User: One glutamate on a helix of bacterial methylmalonyl-CoA mutase meets both chains of this antibody Fv design.

Target: MNSKKKIKVLIAKVGLDGHDRGARVISQMLRDKGMEVVYTGTLQTPHTVVKTAEEEDVDVIGLSFLAGGHITHTKSIIDLLNEKKLDDILIILGGVIPKQDIPILKELGVSEVFRADSGIESIVKHIHDYT

Starting design: VH: DVQLQESGPSLVKPSQTLSLTCSVTGDSIRILLMSWIRKFPGNRLEYMGYVLLDEMQSYNPSLKSRISITRDTSKNQYYLDLNSVTTEDTATYYCANLSNDYWGQGTLVTVSA VL: DIVLTQSPATLSVTPGNSVSLSCRASQSVYDNLHWYQQKSHESPRLLIKYADTLQSGIPSRFSGSGSGTDFTLSINSVETEDFGMYFCQQKSRFSYTFGGGTKLEIK

In silico complex, binder last:
Amino acid sequence: MNSKKKIKVLIAKVGLDGHDRGARVISQMLRDKGMEVVYTGTLQTPHTVVKTAEEEDVDVIGLSFLAGGHITHTKSIIDLLNEKKLDDILIILGGVIPKQDIPILKELGVSEVFRADSGIESIVKHIHDYT
Amino acid sequence: DVQLQESGPSLVKPSQTLSLTCSVTGDSIRILLMSWIRKFPGNRLEYMGYVLLDEMQSYNPSLKSRISITRDTSKNQYYLDLNSVTTEDTATYYCANLSNDYWGQGTLVTVSA
Amino acid sequence: DIVLTQSPATLSVTPGNSVSLSCRASQSVYDNLHWYQQKSHESPRLLIKYADTLQSGIPSRFSGSGSGTDFTLSINSVETEDFGMYFCQQKSRFSYTFGGGTKLEIK
Repeated sequence: MNSKKKIKVLIAKVGLDGHDRGARVISQMLRDKGMEVVYTGTLQTPHTVVKTAEEEDVDVIGLSFLAGGHITHTKSIIDLLNEKKLDDILIILGGVIPKQDIPILKELGVSEVFRADSGIESIVKHIHDYT
Repeated sequence: DVQLQESGPSLVKPSQTLSLTCSVTGDSIRILLMSWIRKFPGNRLEYMGYVLLDEMQSYNPSLKSRISITRDTSKNQYYLDLNSVTTEDTATYYCANLSNDYWGQGTLVTVSA
Repeated sequence: DIVLTQSPATLSVTPGNSVSLSCRASQSVYDNLHWYQQKSHESPRLLIKYADTLQSGIPSRFSGSGSGTDFTLSINSVETEDFGMYFCQQKSRFSYTFGGGTKLEIK
């Protein structure tokens, strides 16, 4: 058989959120842990996120939110993934997410929400456990 | 403390539309997603669909052509409409907010000629 | 759709004995598998969230385990109040689905 394939992670910031320092730092830290990371930059739409996830054949989508929109954009992304039958992609969220919104995000199909006070080690462990 | 209560007809004729209301009382400030679930005779549960916030829905594909789930925020009510019912739609219908484990008591709807 | 197969369909037990209920998914649901109890003429009640997280107010004799496709609900020392239906539910992929249920009854 061929050599073991790296876990491929898409990191995206959706909506009008231009804050990308944290997303770039997380992307590099995941690369340092041996993952392949596609960082789309800021100002993505649900459609561009899903299109990139399909084209790059990713294992994980990580959505970073700092300025709201996390419920509506996450719902839209999940709907598009279902429509395209891309059901096997692990979805994680991060950034500034109100604690009270975490249950609904998980009900929508997010596997885990990493709030701003989460460490990179918890993100890496989660990805390894579920991919 | 939150309570959910289903209301509507207990008997509907085939080919008609089944319409149910879920009324929410108590501290409902964080109910953002309302689900409809039904239990058939024989204890089989089926997830029918949900409305998120005011207007974002997802429906079970087996029902997608017949189902509508909506919300009236001013009345704190949620609605289920199921078109073109048959006797196979006889079930106990629940509204539920699964995140907080809130369920209505259920309402039995019989579809009979 | 992800099919959840629960076994056994019926489980007869003398109070005080321990039991295990099985739920097998047709494809991986990761840990997004939840357990409900439903007694006669009552609404479902959440027991276990995300395979193994016991909900507040649920007795510690209940526990859940598993990931991926094979899941177990365990009840240590069954009490008379535990008799009723038990359902598993997955929420890893819409449409969410329930298992066919296991009826726990007194022997």

What surrounds that glutamate?

Expert: It is E107, flanked by the greasy I104 and L108. The site also includes K75 on another helix, the acidic loop residues D87 and D88, and Y130. Target residues carry no prefix, while H: and L: mark the antibody's heavy and light chains, each numbered sequentially. Every structure and binding verdict here is computed rather than measured.

User: What does L:R93L do?

Expert: L:R93, in CDR-L3, lies against D87 and forms a salt bridge with it. The variant ranks far worse and has no reliable pose. Leucine cannot pair with a carboxylate, so the acidic loop probably loses a needed partner.

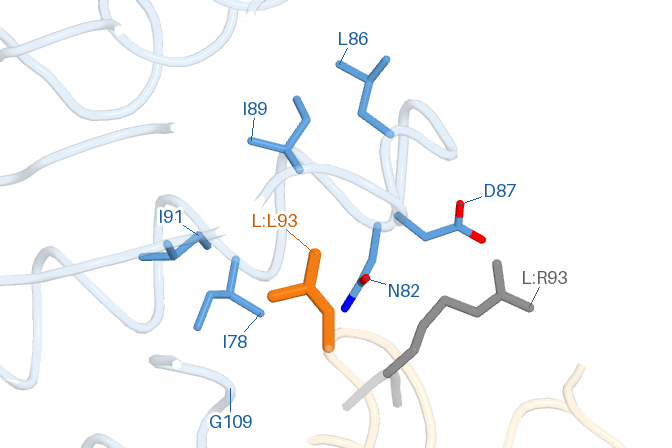
L:R93L near D87 and N82, with the old side chain gray, the new one orange and target residues blue. Each close-up shows one of several predicted models, with close polar atoms joined by dashes; the text counts only contacts that most of the models share.

User: And L:Y30M+L:Y50W?

Expert: L:Y30, in CDR-L1, touches Y130 and hydrogen bonds to the D88 backbone, while L:Y50, in CDR-L2, rests on K106. Predicted affinity decreases, and the binding geometry is uncertain. Methionine lacks the hydroxyl and tryptophan adds bulk, but their effects cannot be separated.

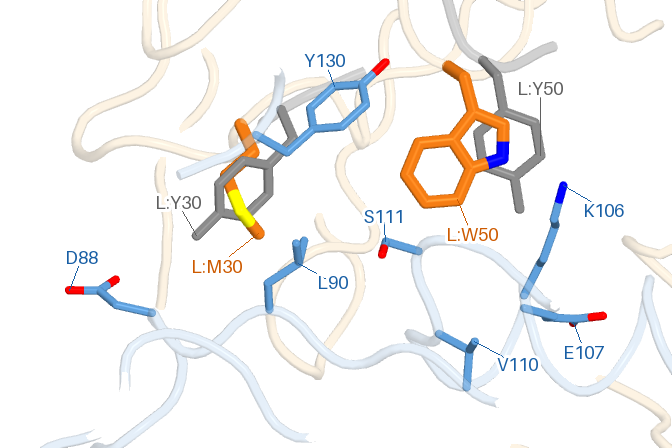
L:Y30M+L:Y50W with D88, K106 and Y130.

User: What about H:M56N+L:D31W?

Expert: H:M56, in CDR-H2, lies across T72 and K75, and L:D31, in CDR-L1, contacts Y130. This pair is much less likely to bind, by the model, which finds no dependable placement. Asparagine may offer too little nonpolar surface, or tryptophan may crowd Y130.

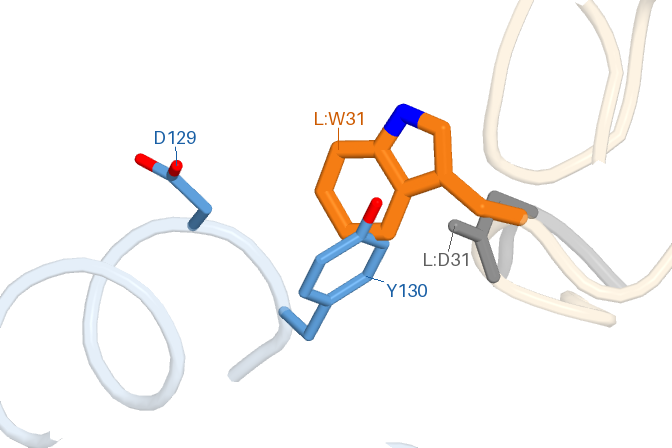
L:D31W near D129 and Y130, with the variant laid onto the earlier design's pose.

User: How does H:L33Y+L:Y30L fare?

Expert: H:L33, in CDR-H1, sits against I104 and E107, and L:Y30 reaches D88 and Y130. The variant underperforms badly in silico, without a trustworthy pose. A ring may not fit at H:33, and leucine at L:30 gives up a hydrogen bond; either could matter.

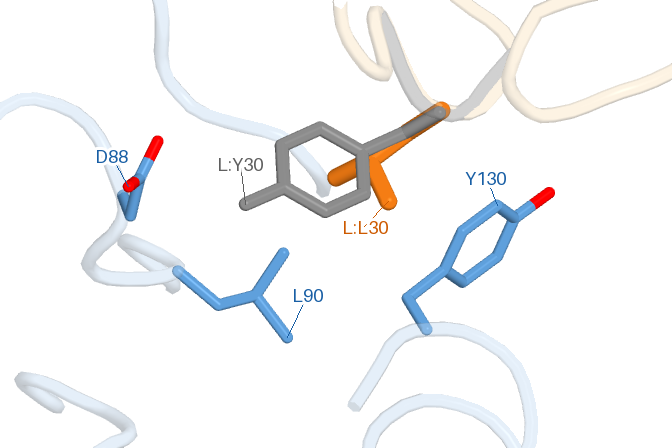
L:Y30L near D88 and Y130, with the variant superposed on the earlier design's pose.

User: Suppose the pair is H:M56Q+L:D31W?

Expert: The original residues again cover T72 and K75 on one side and Y130 on the other. This is a far poorer predicted binder, with no settled pose. Glutamine is closer to methionine in length than asparagine is, but its polar tip or the accompanying tryptophan could still be the trouble.

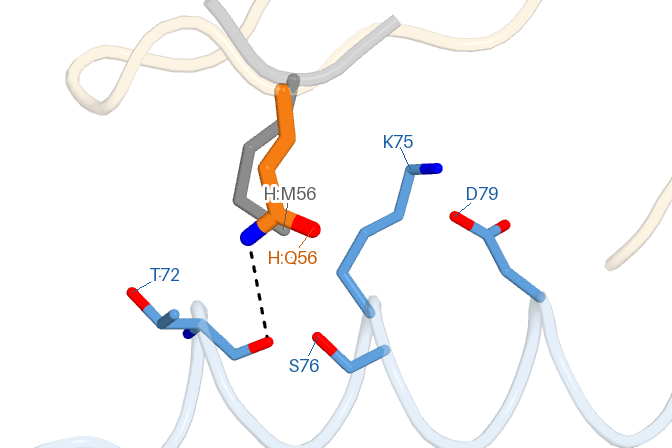
H:M56Q beside T72, K75, S76 and D79.

User: What happens with H:Y50L?

Expert: H:Y50, in CDR-H2, hydrogen bonds to K75 and presses against both K75 and L108. Predicted affinity drops sharply, and the model cannot place the antibody with confidence. Leucine is shorter and has no hydroxyl, so it presumably cannot span the two helices as tyrosine does.

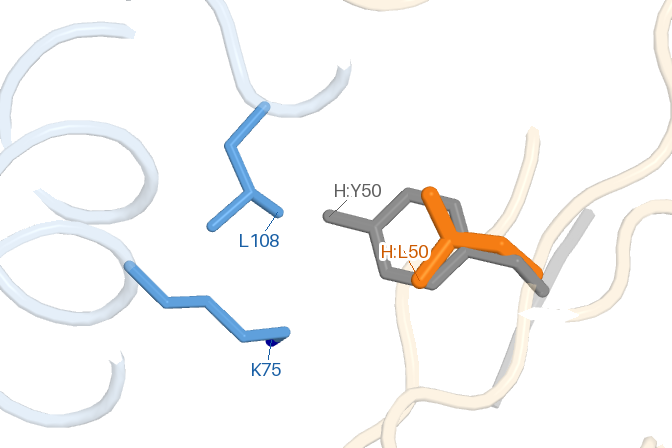
H:Y50L with K75 and L108.

User: And H:S99Y+L:Y30N?

Expert: H:S99, in CDR-H3, hydrogen bonds to E107 through its side chain and backbone, while L:Y30 contacts D88 and Y130. The variant ranks much worse and its pose is unreliable, so the starting design remains the parent. Tyrosine may be too bulky beside E107, though the pairing leaves the cause open.

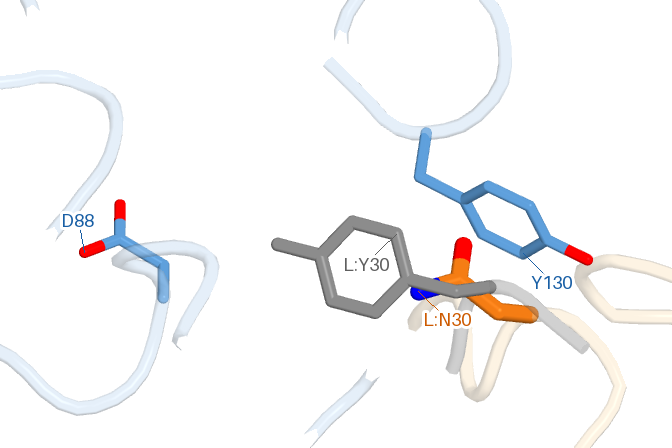
L:Y30N near D88 and Y130.

User: What comes of H:S99E+L:S92R?

Expert: H:S99 has those bonds to E107, whereas L:S92, in CDR-L3, makes no consistent contact. The variant outperforms the parent in silico and takes its place.

L:R92 hydrogen bonds to the backbones of D87 and D88. H:E99 rests on P103, although its negative charge lies close to E107. Elsewhere, L:K91 gains a salt bridge to E107 and L:R93 one to D88, while H:L52 leaves I104 and L:Y50 leaves K106. A fuller grip on the acidic residues plausibly outweighs the repulsion, but neither replacement can be credited separately.

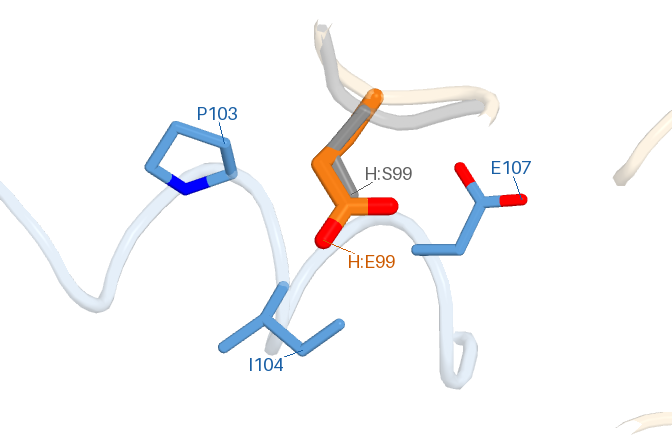
H:S99E beside P103, I104 and E107.

User: What does H:M56Q do alone on this parent?

Expert: H:M56 still covers T72 and K75. With glutamine, the design is far less likely to bind, by the model. H:Q56 keeps touching K75 and hydrogen bonds to the T72 backbone, and H:D54 also gains a bond to T72. However, H:L52 loses I71 and H:R30 loses Q100. New hydrogen bonds apparently do not repay the lost nonpolar packing, a reading that also fits the earlier amides at H:56.

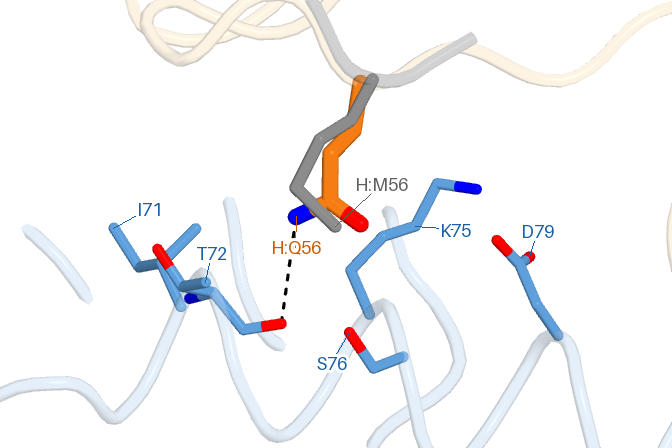
H:M56Q with I71, T72 and K75.

User: How about H:L33I+L:R93N?

Expert: In this parent H:L33 touches I104, and L:R93 forms salt bridges with both D87 and D88. Predicted affinity falls steeply, and no credible pose emerges. Asparagine removes the positive charge, as leucine did, which could suffice, although isoleucine's branching may also disturb the fit.

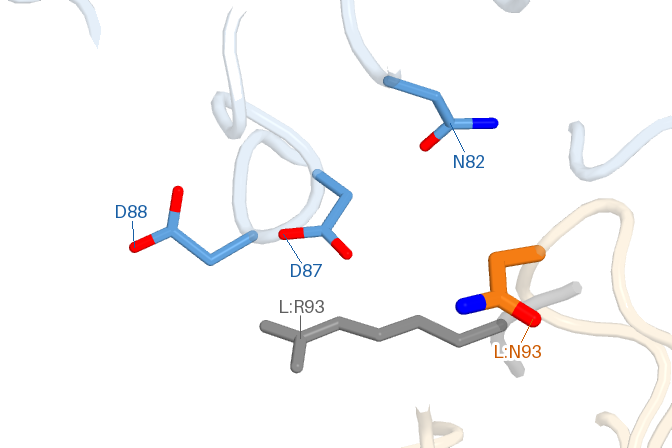
L:R93N near N82, D87 and D88.

User: And H:L33Y by itself?

Expert: It replaces the leucine lying against I104. The result ranks far below the parent, with its placement unresolved. The space beside this helix seems too tight for tyrosine, which could also account for the earlier pair containing it.

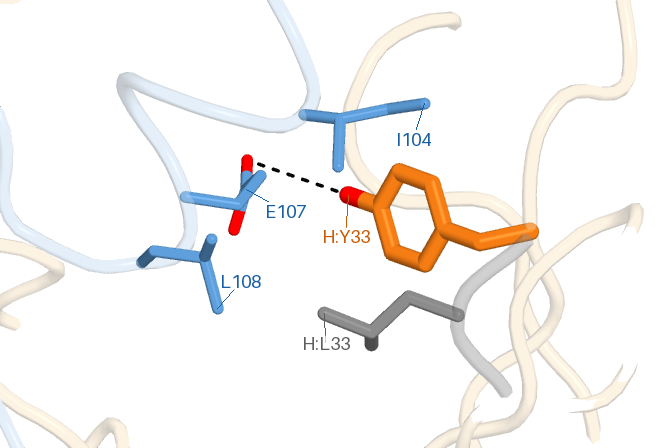
H:L33Y with I104, E107 and L108.

User: What about H:L98N+L:D31W?

Expert: H:L98, in CDR-H3, only grazes E107, while L:D31 now hydrogen bonds to Y130 as well as touching it. The variant is a much poorer predicted binder and lacks a convincing pose. All three variants with L:D31W fare badly, which casts suspicion on the tryptophan, but it never appears alone.

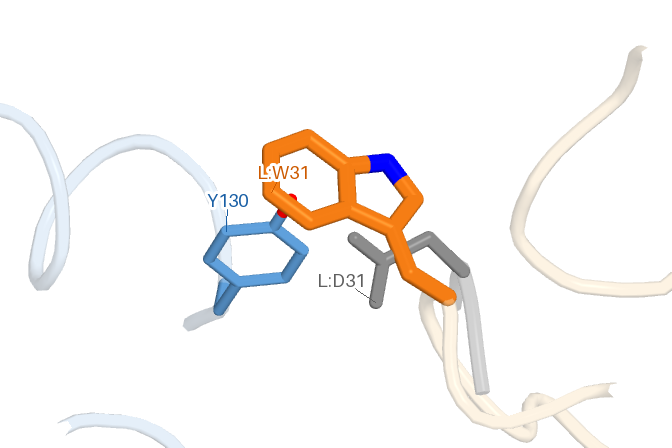
L:D31W beside Y130.

User: How does L:Y30N+L:R93K turn out?

Expert: L:Y30 here lies against Y130 and bonds to its backbone, and L:R93 pairs with D87 and D88. Predicted affinity increases, making this the new parent.

L:N30 still touches Y130, without the hydrogen bond. L:K93 stays against D87 and keeps the salt bridge to D88. Unlike leucine or asparagine, lysine preserves the charge, which probably explains why it is tolerated, but the contacts do not explain the gain. Since L:N30 is acceptable here, H:S99Y looks the likelier culprit in their earlier pairing, although the parent differed.

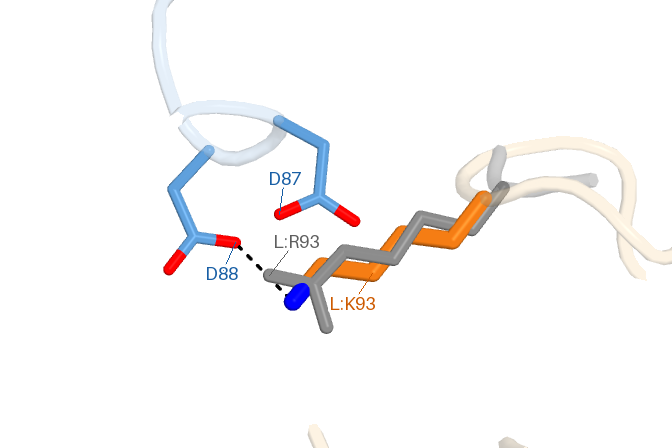
L:R93K with D87 and D88.

User: What follows from H:R30H+H:S58K?

Expert: H:R30, in CDR-H1, touches Q100 and forms a salt bridge with D101, and H:S58, in CDR-H2, hydrogen bonds to K75. The pair underperforms heavily in silico, leaving the pose in doubt. Histidine is shorter and mostly neutral, and the new lysine may repel K75, so either could be responsible.

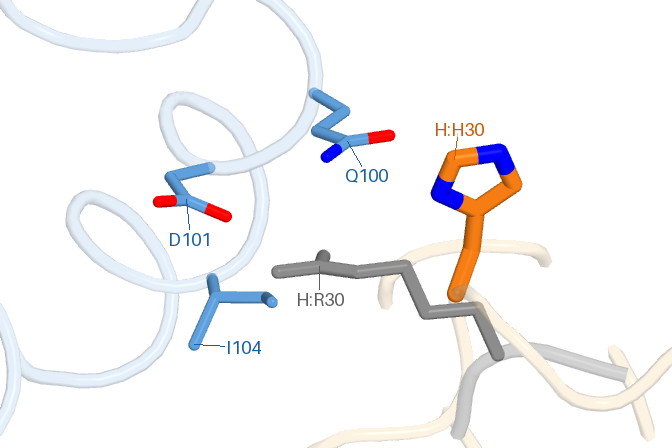
H:R30H near Q100, D101 and I104, with the variant overlaid on the earlier design's pose.

User: And L:Y96K?

Expert: L:Y96, in CDR-L3, hydrogen bonds to the E107 backbone. The variant is more likely to bind, by the model, and becomes the parent. L:K96 keeps that bond and adds a salt bridge to E107. H:L98 now packs against E107 and L:F94 against N82, while H:S58 loses its bond to K75. Lysine probably suits this spot because it serves both the backbone and the carboxylate, and it may offset the nearby H:E99.

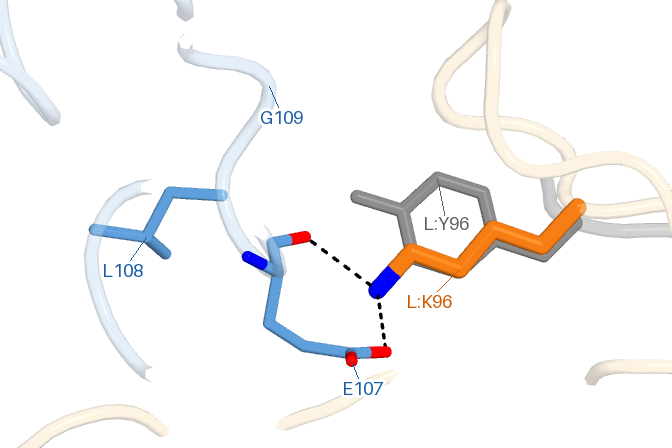
L:Y96K with E107, L108 and G109.

User: What does H:L53E+L:S95P do?

Expert: H:L53, in CDR-H2, just brushes T72, and L:S95, in CDR-L3, has no lasting target contact. The variant ranks far worse and yields no firm pose. Such sparse contacts do not explain the loss, though proline could reshape the loop carrying the basic residues.

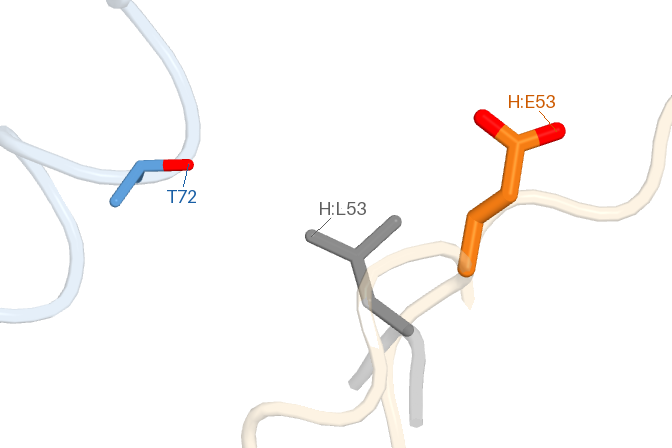
H:L53E beside T72.

User: Which design comes out best overall?

Expert: The one carrying H:S99E+L:Y30N+L:S92R+L:R93K+L:Y96K. It ranks far better than the start, and its predicted interface is confident.

Final design: VH: DVQLQESGPSLVKPSQTLSLTCSVTGDSIRILLMSWIRKFPGNRLEYMGYVLLDEMQSYNPSLKSRISITRDTSKNQYYLDLNSVTTEDTATYYCANLENDYWGQGTLVTVSA VL: DIVLTQSPATLSVTPGNSVSLSCRASQSVNDNLHWYQQKSHESPRLLIKYADTLQSGIPSRFSGSGSGTDFTLSINSVETEDFGMYFCQQKRKFSKTFGGGTKLEIK

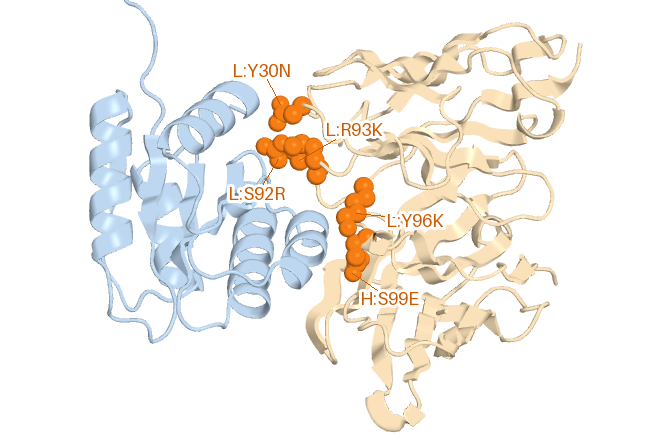
The whole final complex, with the target pale blue, the binder pale orange and side chains that differ from the start as orange spheres.

User: So what does this target want from a binder?

Expert: The predictions favor positive charge from CDR-L3 against the acidic residues. L:K91 and L:K96 pair with E107, L:R92 bonds to the backbone of D87 and D88, and L:K93 forms salt bridges with both in the final model. The lysine at L:96 is the only gain traced to a single replacement. At another edge, H:R30 pairs with D101.

They also favor well-fitted, largely nonpolar heavy-chain surfaces: H:Y50 against K75 and L108, H:L52 against I71, K75 and L108, H:M56 across T72 and K75, and leucine at H:33 beside the E107 helix. Y130 is served by the small polar L:N30 and L:D31. H:E99 is accommodated against P103 and I104, but its own benefit is unproven.

The clearest things to avoid are leucine at L:93 or H:50, glutamine at H:56 and tyrosine at H:33, each of which sharply lowers predicted affinity alone. Tryptophan at L:31, tyrosine at H:99 and the loss of H:R30 also look unfavorable, though that evidence comes only from paired replacements.